Client: I'd like to understand the surface a nanobody covers on a bacterial DUF1540 domain-containing protein.

The target sequence is: MAQTMPKIKVCDVTDCAYNNEKICHAMAITVGDSHPTCDTFTNSSQKAGVSEITGGVGACKVDSCKFNQSLECSAPDIQVTIHKDHACCKTFTER

The starting nanobody is: EVQLVESGGGLVQPGGSLRLSCAASGFTLSTNNTAWYRQAPGKGRELVAGINPYGRTFYADSVKGRFTISRDNAKNTLYLQMNSLRPEDTAVYYCAADVRESKYGPPTVHWGQGTLVTVSS

Consultant: That surface consists of loops, where the target's hydrophobic Met5, Met27, Val50 and Ile53 lie among more polar residues such as Tyr18 and Thr30. None of these binders has been made or assayed, so all structures and outcomes are predictions. Numbering is sequential along each chain, rather than by an antibody scheme.

Client: In the first round, does glutamate in place of the binder's Asp98 reduce affinity for the target?

Consultant: Yes, it reduces predicted affinity. Asp98, in CDR3, hydrogen-bonds to target Tyr18 and rests against target Met27, whereas the glutamate variant cannot be placed reliably. The charge is unchanged, so the extra length may be what fits badly. The parent sequence, meaning the best design so far, stays as it is.

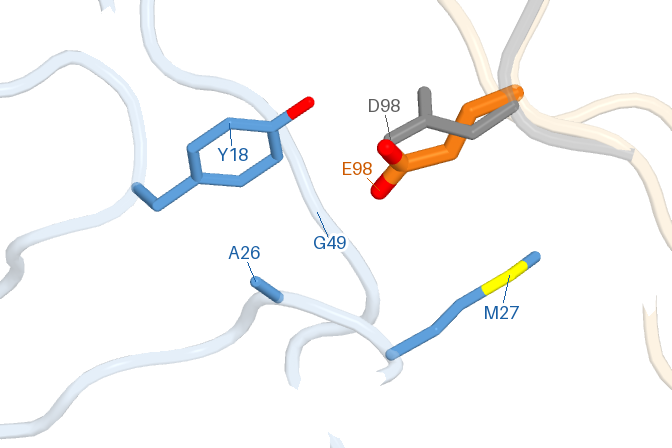
Glutamate in place of Asp98, laid onto the parent's pose near target Tyr18 and Met27, with the old side chain gray, the new one orange and target residues blue. Only one of the repeated predictions is pictured each time, with dashes for its possible hydrogen bonds; the text counts only contacts that most of the models share.

Client: Could you estimate whether lysine in place of Arg56 strengthens, weakens or preserves binding?

Consultant: Preserves it, by this estimate. The CDR2 arginine lies against target Ala59 and Leu71. Lysine instead forms a salt bridge with target Glu72 and a hydrogen bond to the backbone of target Ser70. The trade appears even, and Arg56 stays.

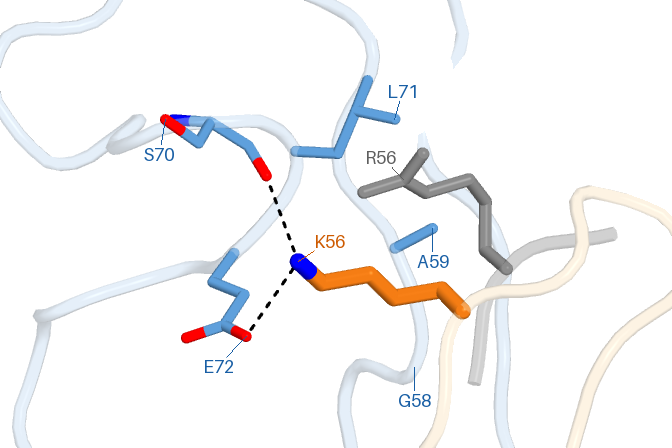
Lysine in place of Arg56, with target Ala59, Ser70, Leu71 and Glu72.

Client: Is it true, as my colleague thinks, that histidine in place of Gly105 gives poorer binding than the parent sequence?

Consultant: No, predicted binding is comparable. Neither residue keeps a lasting hold on the target from this CDR3 position, and glycine is retained.

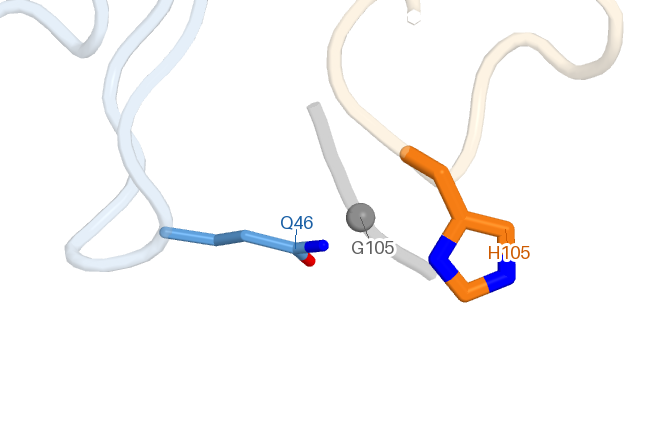
Histidine in place of Gly105, with target Gln46.

Client: Does affinity fall with aspartate in place of Asn52, phenylalanine in place of Tyr54, asparagine in place of Asp98 and glutamine in place of Arg100, all together?

Consultant: Yes, predicted affinity falls sharply, and the set is dropped. In the parent's CDR2, Asn52 grazes target Thr30 and Ala59, and Tyr54 leans on that threonine. In CDR3, Asp98 bonds to target Tyr18, and Arg100 skims target Thr42. The variant has no dependable placement, and no single substitution can be blamed.

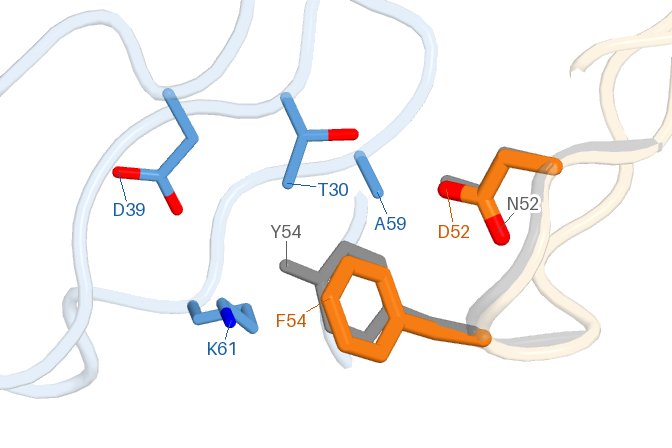
Phenylalanine in place of Tyr54 and aspartate in place of Asn52, laid onto the parent's pose near target Thr30 and Ala59.

Client: What is your best estimate for valine in place of Ala97?

Consultant: It preserves binding, by this estimate. At the base of CDR3, either residue only brushes target Met27, so the added bulk seems to gain nothing. Alanine stays.

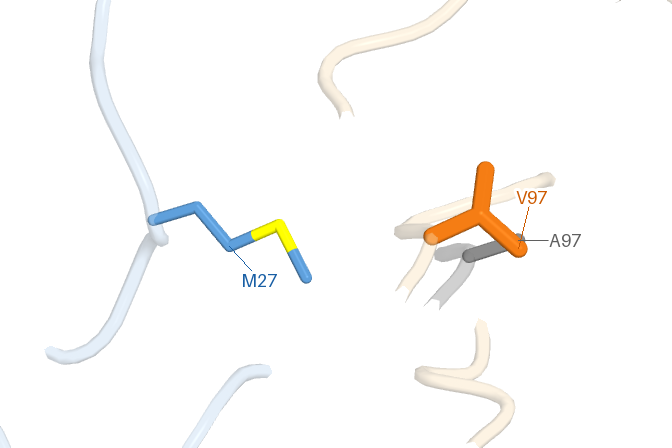
Valine in place of Ala97, with target Met27.

Client: My colleague expects poorer binding with asparagine in place of Arg100. Do you agree?

Consultant: No, modelled binding is comparable. Arginine's faint contact with target Thr42 disappears, while binder Pro106 picks up target Ala17. Arg100 seems to contribute little in this parent, which remains unchanged.

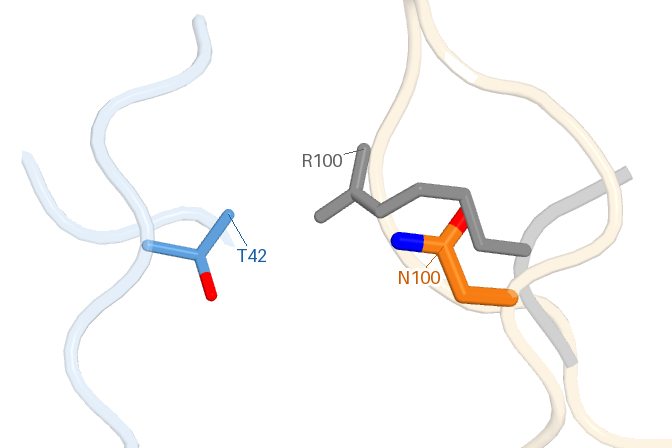
Asparagine in place of Arg100, with target Thr42.

Client: Is affinity reduced by combining serine in place of Asn33, threonine in place of Phe58, aspartate in place of Ala97 and valine in place of Arg100?

Consultant: Yes, greatly, in the prediction, so none is kept. Phe58 in CDR2 normally covers target Met5, Ala28 and Gly58, while the other three, including Asn33 in CDR1, make only glancing contact. No convincing complex emerges for the variant. Losing the ring or putting a charge near target Met27 could be costly, but these effects cannot be separated.

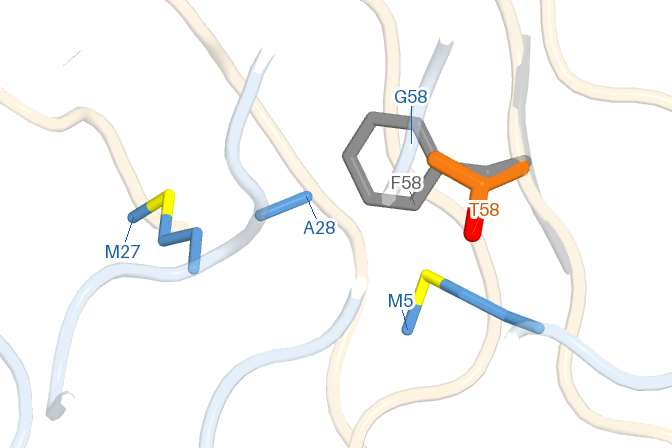
Threonine in place of Phe58, laid onto the parent's pose near target Met5, Ala28 and Gly58.

Client: Would valine in place of Tyr59 strengthen, weaken or preserve binding?

Consultant: Strengthen it, by this estimate. The CDR2 tyrosine hardly reaches target Met5. Valine sits against target Ala2, and its backbone hydrogen-bonds to that of target Gln3. Binder Lys64 gives up target Ala2, while binder Val109 gains target Met27. Valine favors an extended backbone, which may help it pair with the target's N-terminal stretch. Val59 joins the parent sequence.

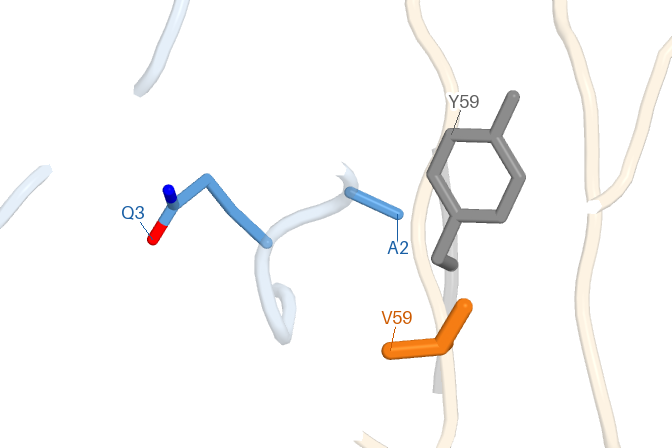
Valine in place of Tyr59, with target Ala2 and Gln3.

Client: Does lysine in place of Thr57 make a poorer binder, as my colleague suspects?

Consultant: No, it is predicted to bind more strongly. Both residues at this CDR2 position merely skim target Ala2 and Gln3, so the contacts don't explain the gain. Lys57 is carried forward.

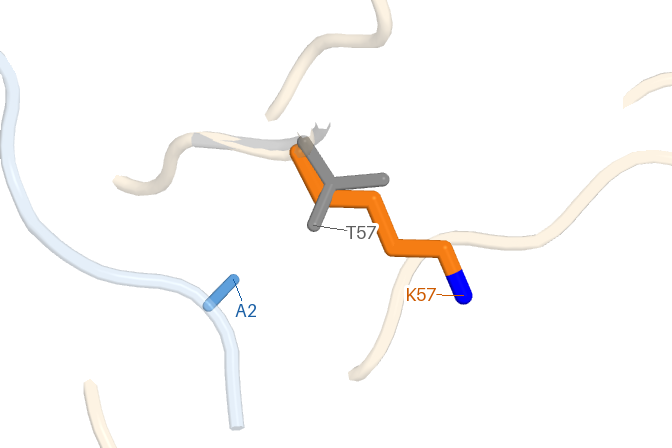
Lysine in place of Thr57, with target Ala2.

Client: Does methionine in place of Phe58 reduce affinity?

Consultant: Yes, the computed loss is large. Phenylalanine touches target Met5 and Ala28, but methionine keeps only Met5. Nearby CDR2 residues gain contacts, yet binder Tyr54 loses its hydrogen bond to target Lys61, and framework Tyr37 and Arg45 part from target Met27 and Glu52, respectively. A rigid ring may seat the binder better than a flexible chain. Phe58 stays.

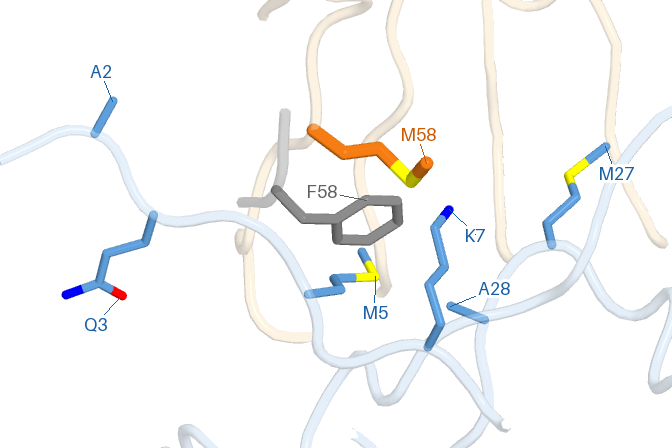
Methionine in place of Phe58, with target Met5, Met27 and Ala28.

Client: How would you estimate the effect of tyrosine in place of Val109?

Consultant: It weakens binding greatly, by this estimate. The CDR3 valine fits against target Gly49 and Val50. Tyrosine keeps both and adds target Met27. Binder Ala35 and Arg100 also gain contacts, though binder Pro106 leaves target Ser44. The contacts don't account for so large a loss, although the ring may crowd the site. Valine is retained.

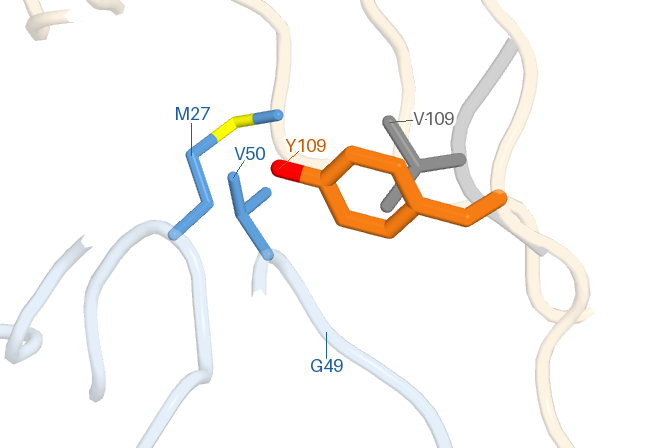
Tyrosine in place of Val109, with target Met27, Gly49 and Val50.

Client: This round returns to valine in place of Ala97. My colleague thinks it binds more poorly than the current parent. Is that so?

Consultant: No, predicted binding is again comparable. Contact with target Met27 remains marginal, and binder Pro106 loses target Ser44 at no evident cost. Alanine stays.

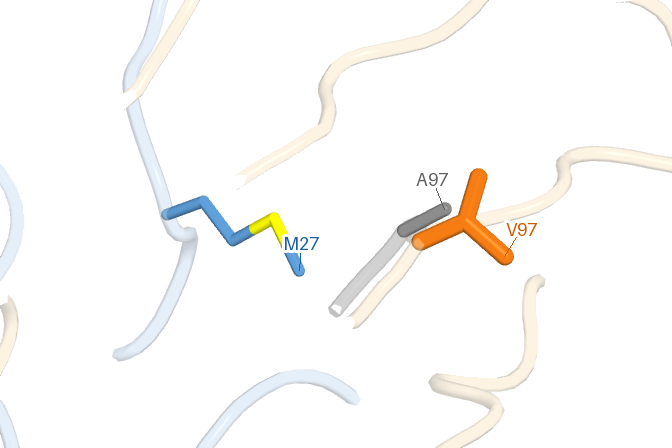
Valine in place of Ala97, beside target Met27.

Client: Does affinity drop with glycine in place of Asn33, tyrosine in place of Asn52, asparagine in place of Val59 and phenylalanine in place of Pro107?

Consultant: Yes, predicted affinity drops steeply, and the parent stands. There, Asn33 and Asn52 hydrogen-bond to the target backbone at Ala28 and Gly58, respectively, Val59 pairs with target Gln3, and Pro107 in CDR3 rests on target Tyr18. The variant's placement is uncertain, and any of these substitutions could be responsible.

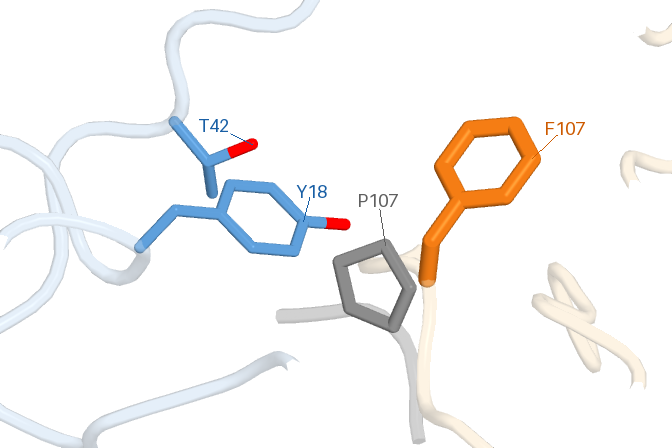
Phenylalanine in place of Pro107, laid onto the parent's pose near target Tyr18 and Thr42.

Client: Would arginine in place of Pro107, on its own, strengthen, weaken or preserve binding?

Consultant: Weaken it severely, by this estimate. The parent holds proline against target Tyr18, while the arginine variant finds no reliable position. Proline stiffens a loop and sits well against aromatic rings, and a long, charged side chain probably does neither job as well here. Pro107 is kept.

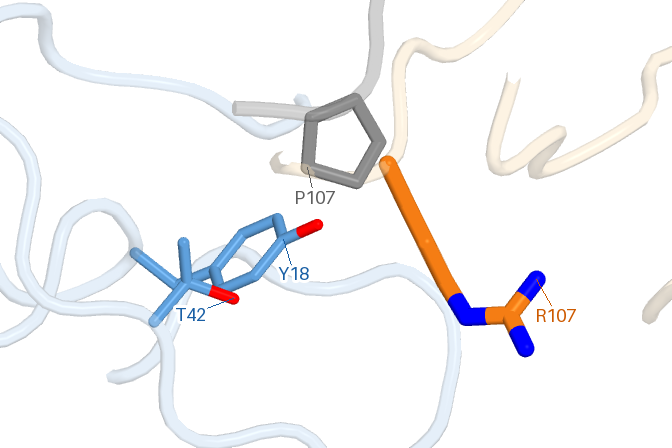
Arginine in place of Pro107, with target Tyr18 and Thr42.

Client: My colleague thinks phenylalanine in place of Asn52 gives poorer binding. What is your opinion?

Consultant: No, modelled binding is stronger. Asparagine's hydrogen bond to the backbone of target Gly58 gives way to a ring lying on target Met5, Met27 and Ala28. Covering that hydrophobic patch plausibly outweighs the lost bond. Among other shifts, binder Arg45 gains a salt bridge with target Glu52, and binder Tyr54 moves from target Thr30 to Ala59 and Leu71. Phe52 enters the parent sequence.

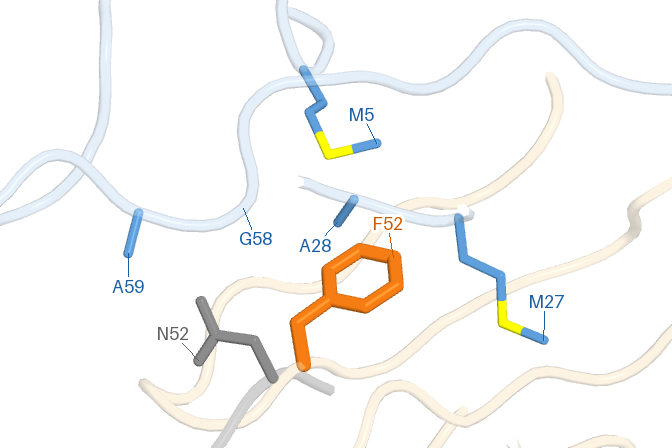
Phenylalanine in place of Asn52, with target Met5, Met27, Ala28 and Gly58.

Client: Does asparagine in place of Thr34 reduce affinity?

Consultant: Yes, it reduces expected affinity. Either CDR1 residue only grazes target Met27, so the effect is probably indirect. Binder Asp98 gains contact with that methionine, but binder Arg56 loses its bond to the backbone of target Cys73, and binder Pro106 leaves target Ser44. Thr34 stays.

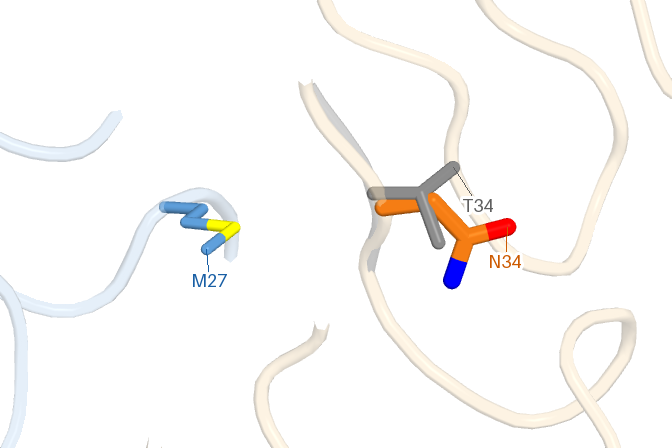
Asparagine in place of Thr34, with target Met27.

Client: What is your estimate for aspartate in place of Ser30, tyrosine in place of Asn32, glutamate in place of Pro53 and tyrosine in place of Arg56 together?

Consultant: They strengthen binding, by this estimate, and all are carried forward. Positions 30 and 32 in CDR1 make no persistent contact before or after. In CDR2, Glu53 hydrogen-bonds to target Thr30, which proline's side chain cannot do. Tyr56 gives up arginine's salt bridge with target Glu72 and its bonds to the target backbone at Val57 and Cys73. It instead lies along target Gln3, Gly58, Ala59 and Glu72 and bonds to the backbone of target Thr4. The CDR2 pair looks the likelier cause, but nothing isolates it.

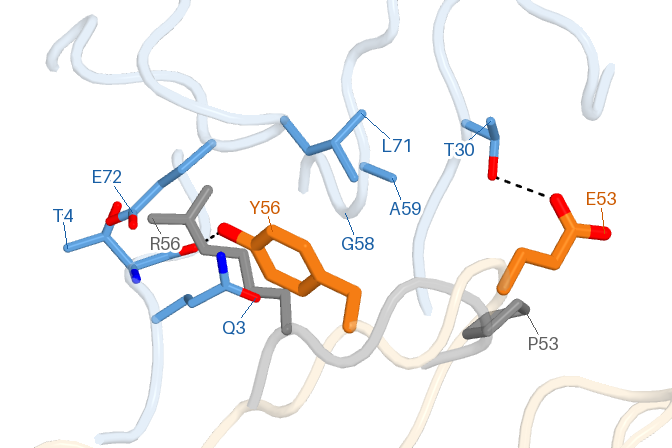
Tyrosine in place of Arg56 and glutamate in place of Pro53, with target Gln3, Thr4, Thr30 and Glu72.

Client: Is my colleague right that phenylalanine in place of Arg100 gives poorer binding than the parent sequence?

Consultant: Yes, far poorer, according to the prediction. In this parent, Arg100 lies against target Tyr18 and Thr40 and hydrogen-bonds to target Thr42 and the backbone of target Asp39, Thr40 and Phe41. Phenylalanine's ring cannot donate such bonds and makes no stable contact. Asparagine's earlier tolerance here probably reflects a parent without that network. Arg100 stays.

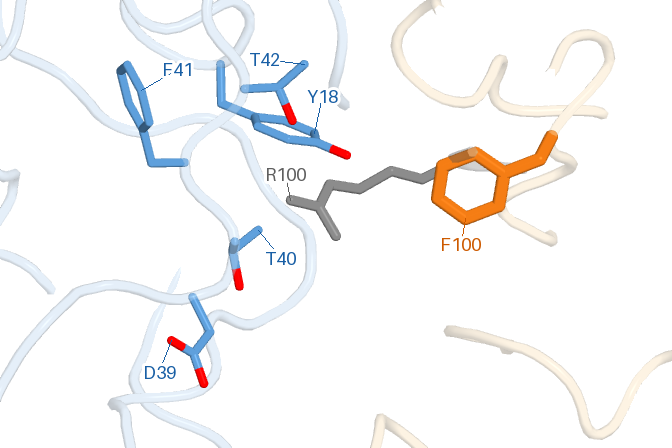
Phenylalanine in place of Arg100, with target Tyr18 and Asp39 through Thr42.

Client: Does leucine in place of Ala97 reduce affinity?

Consultant: Yes, it reduces computed affinity, so alanine remains. Both scarcely reach target Met27, and the contacts offer no explanation. Since valine is tolerated in earlier parents, leucine may exceed the room available within the binder.

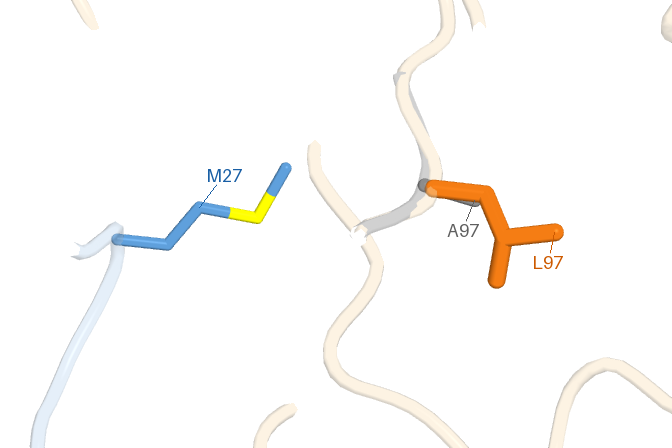
Leucine in place of Ala97, with target Met27.

Client: Which design comes out best overall?

Consultant: The one carrying Asp30, Tyr32, Phe52, Glu53, Tyr56, Lys57 and Val59. It is predicted to bind far better than the start, with a confidently modelled interface.

Its sequence is: EVQLVESGGGLVQPGGSLRLSCAASGFTLDTYNTAWYRQAPGKGRELVAGIFEYGYKFVADSVKGRFTISRDNAKNTLYLQMNSLRPEDTAVYYCAADVRESKYGPPTVHWGQGTLVTVSS

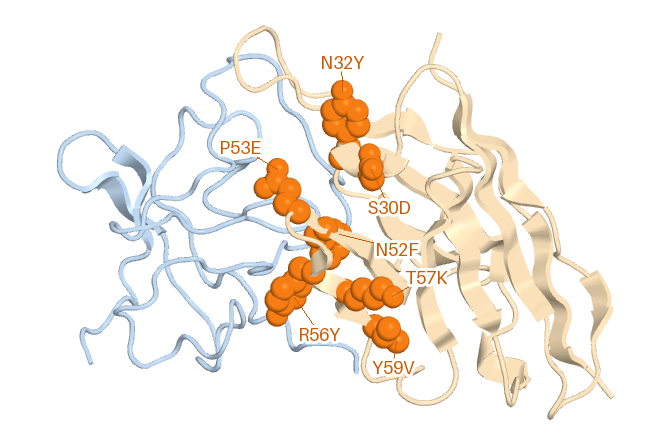
The whole final complex, with the target pale blue, the binder pale orange and side chains that differ from the start as orange spheres.

Client: So what does this target want from a binder?

Consultant: The predictions favor an aromatic CDR2, with Phe52 over target Met5, Met27 and Ala28, Phe58 on target Met5, and Tyr54 reaching target Thr30 and Lys61. Val59 and Lys57 suit the target's N-terminal stretch, while Glu53 and Tyr56 have support only as part of a group.

In CDR3, they favor a short acid at 98 and proline at 107 against target Tyr18, arginine at 100 to bond with the target loop from Asp39 to Thr42, and compact valine at 109. Framework Tyr37 and Trp111 help cover target Val50, though neither is varied.

They argue against lengthening the binder's Asp98, trading Phe58 for methionine, or introducing asparagine at 34, leucine at 97, phenylalanine at 100, arginine at 107 or tyrosine at 109. They also suggest that extra contacts alone need not help, and that a position tolerant in one parent can become important in a later one.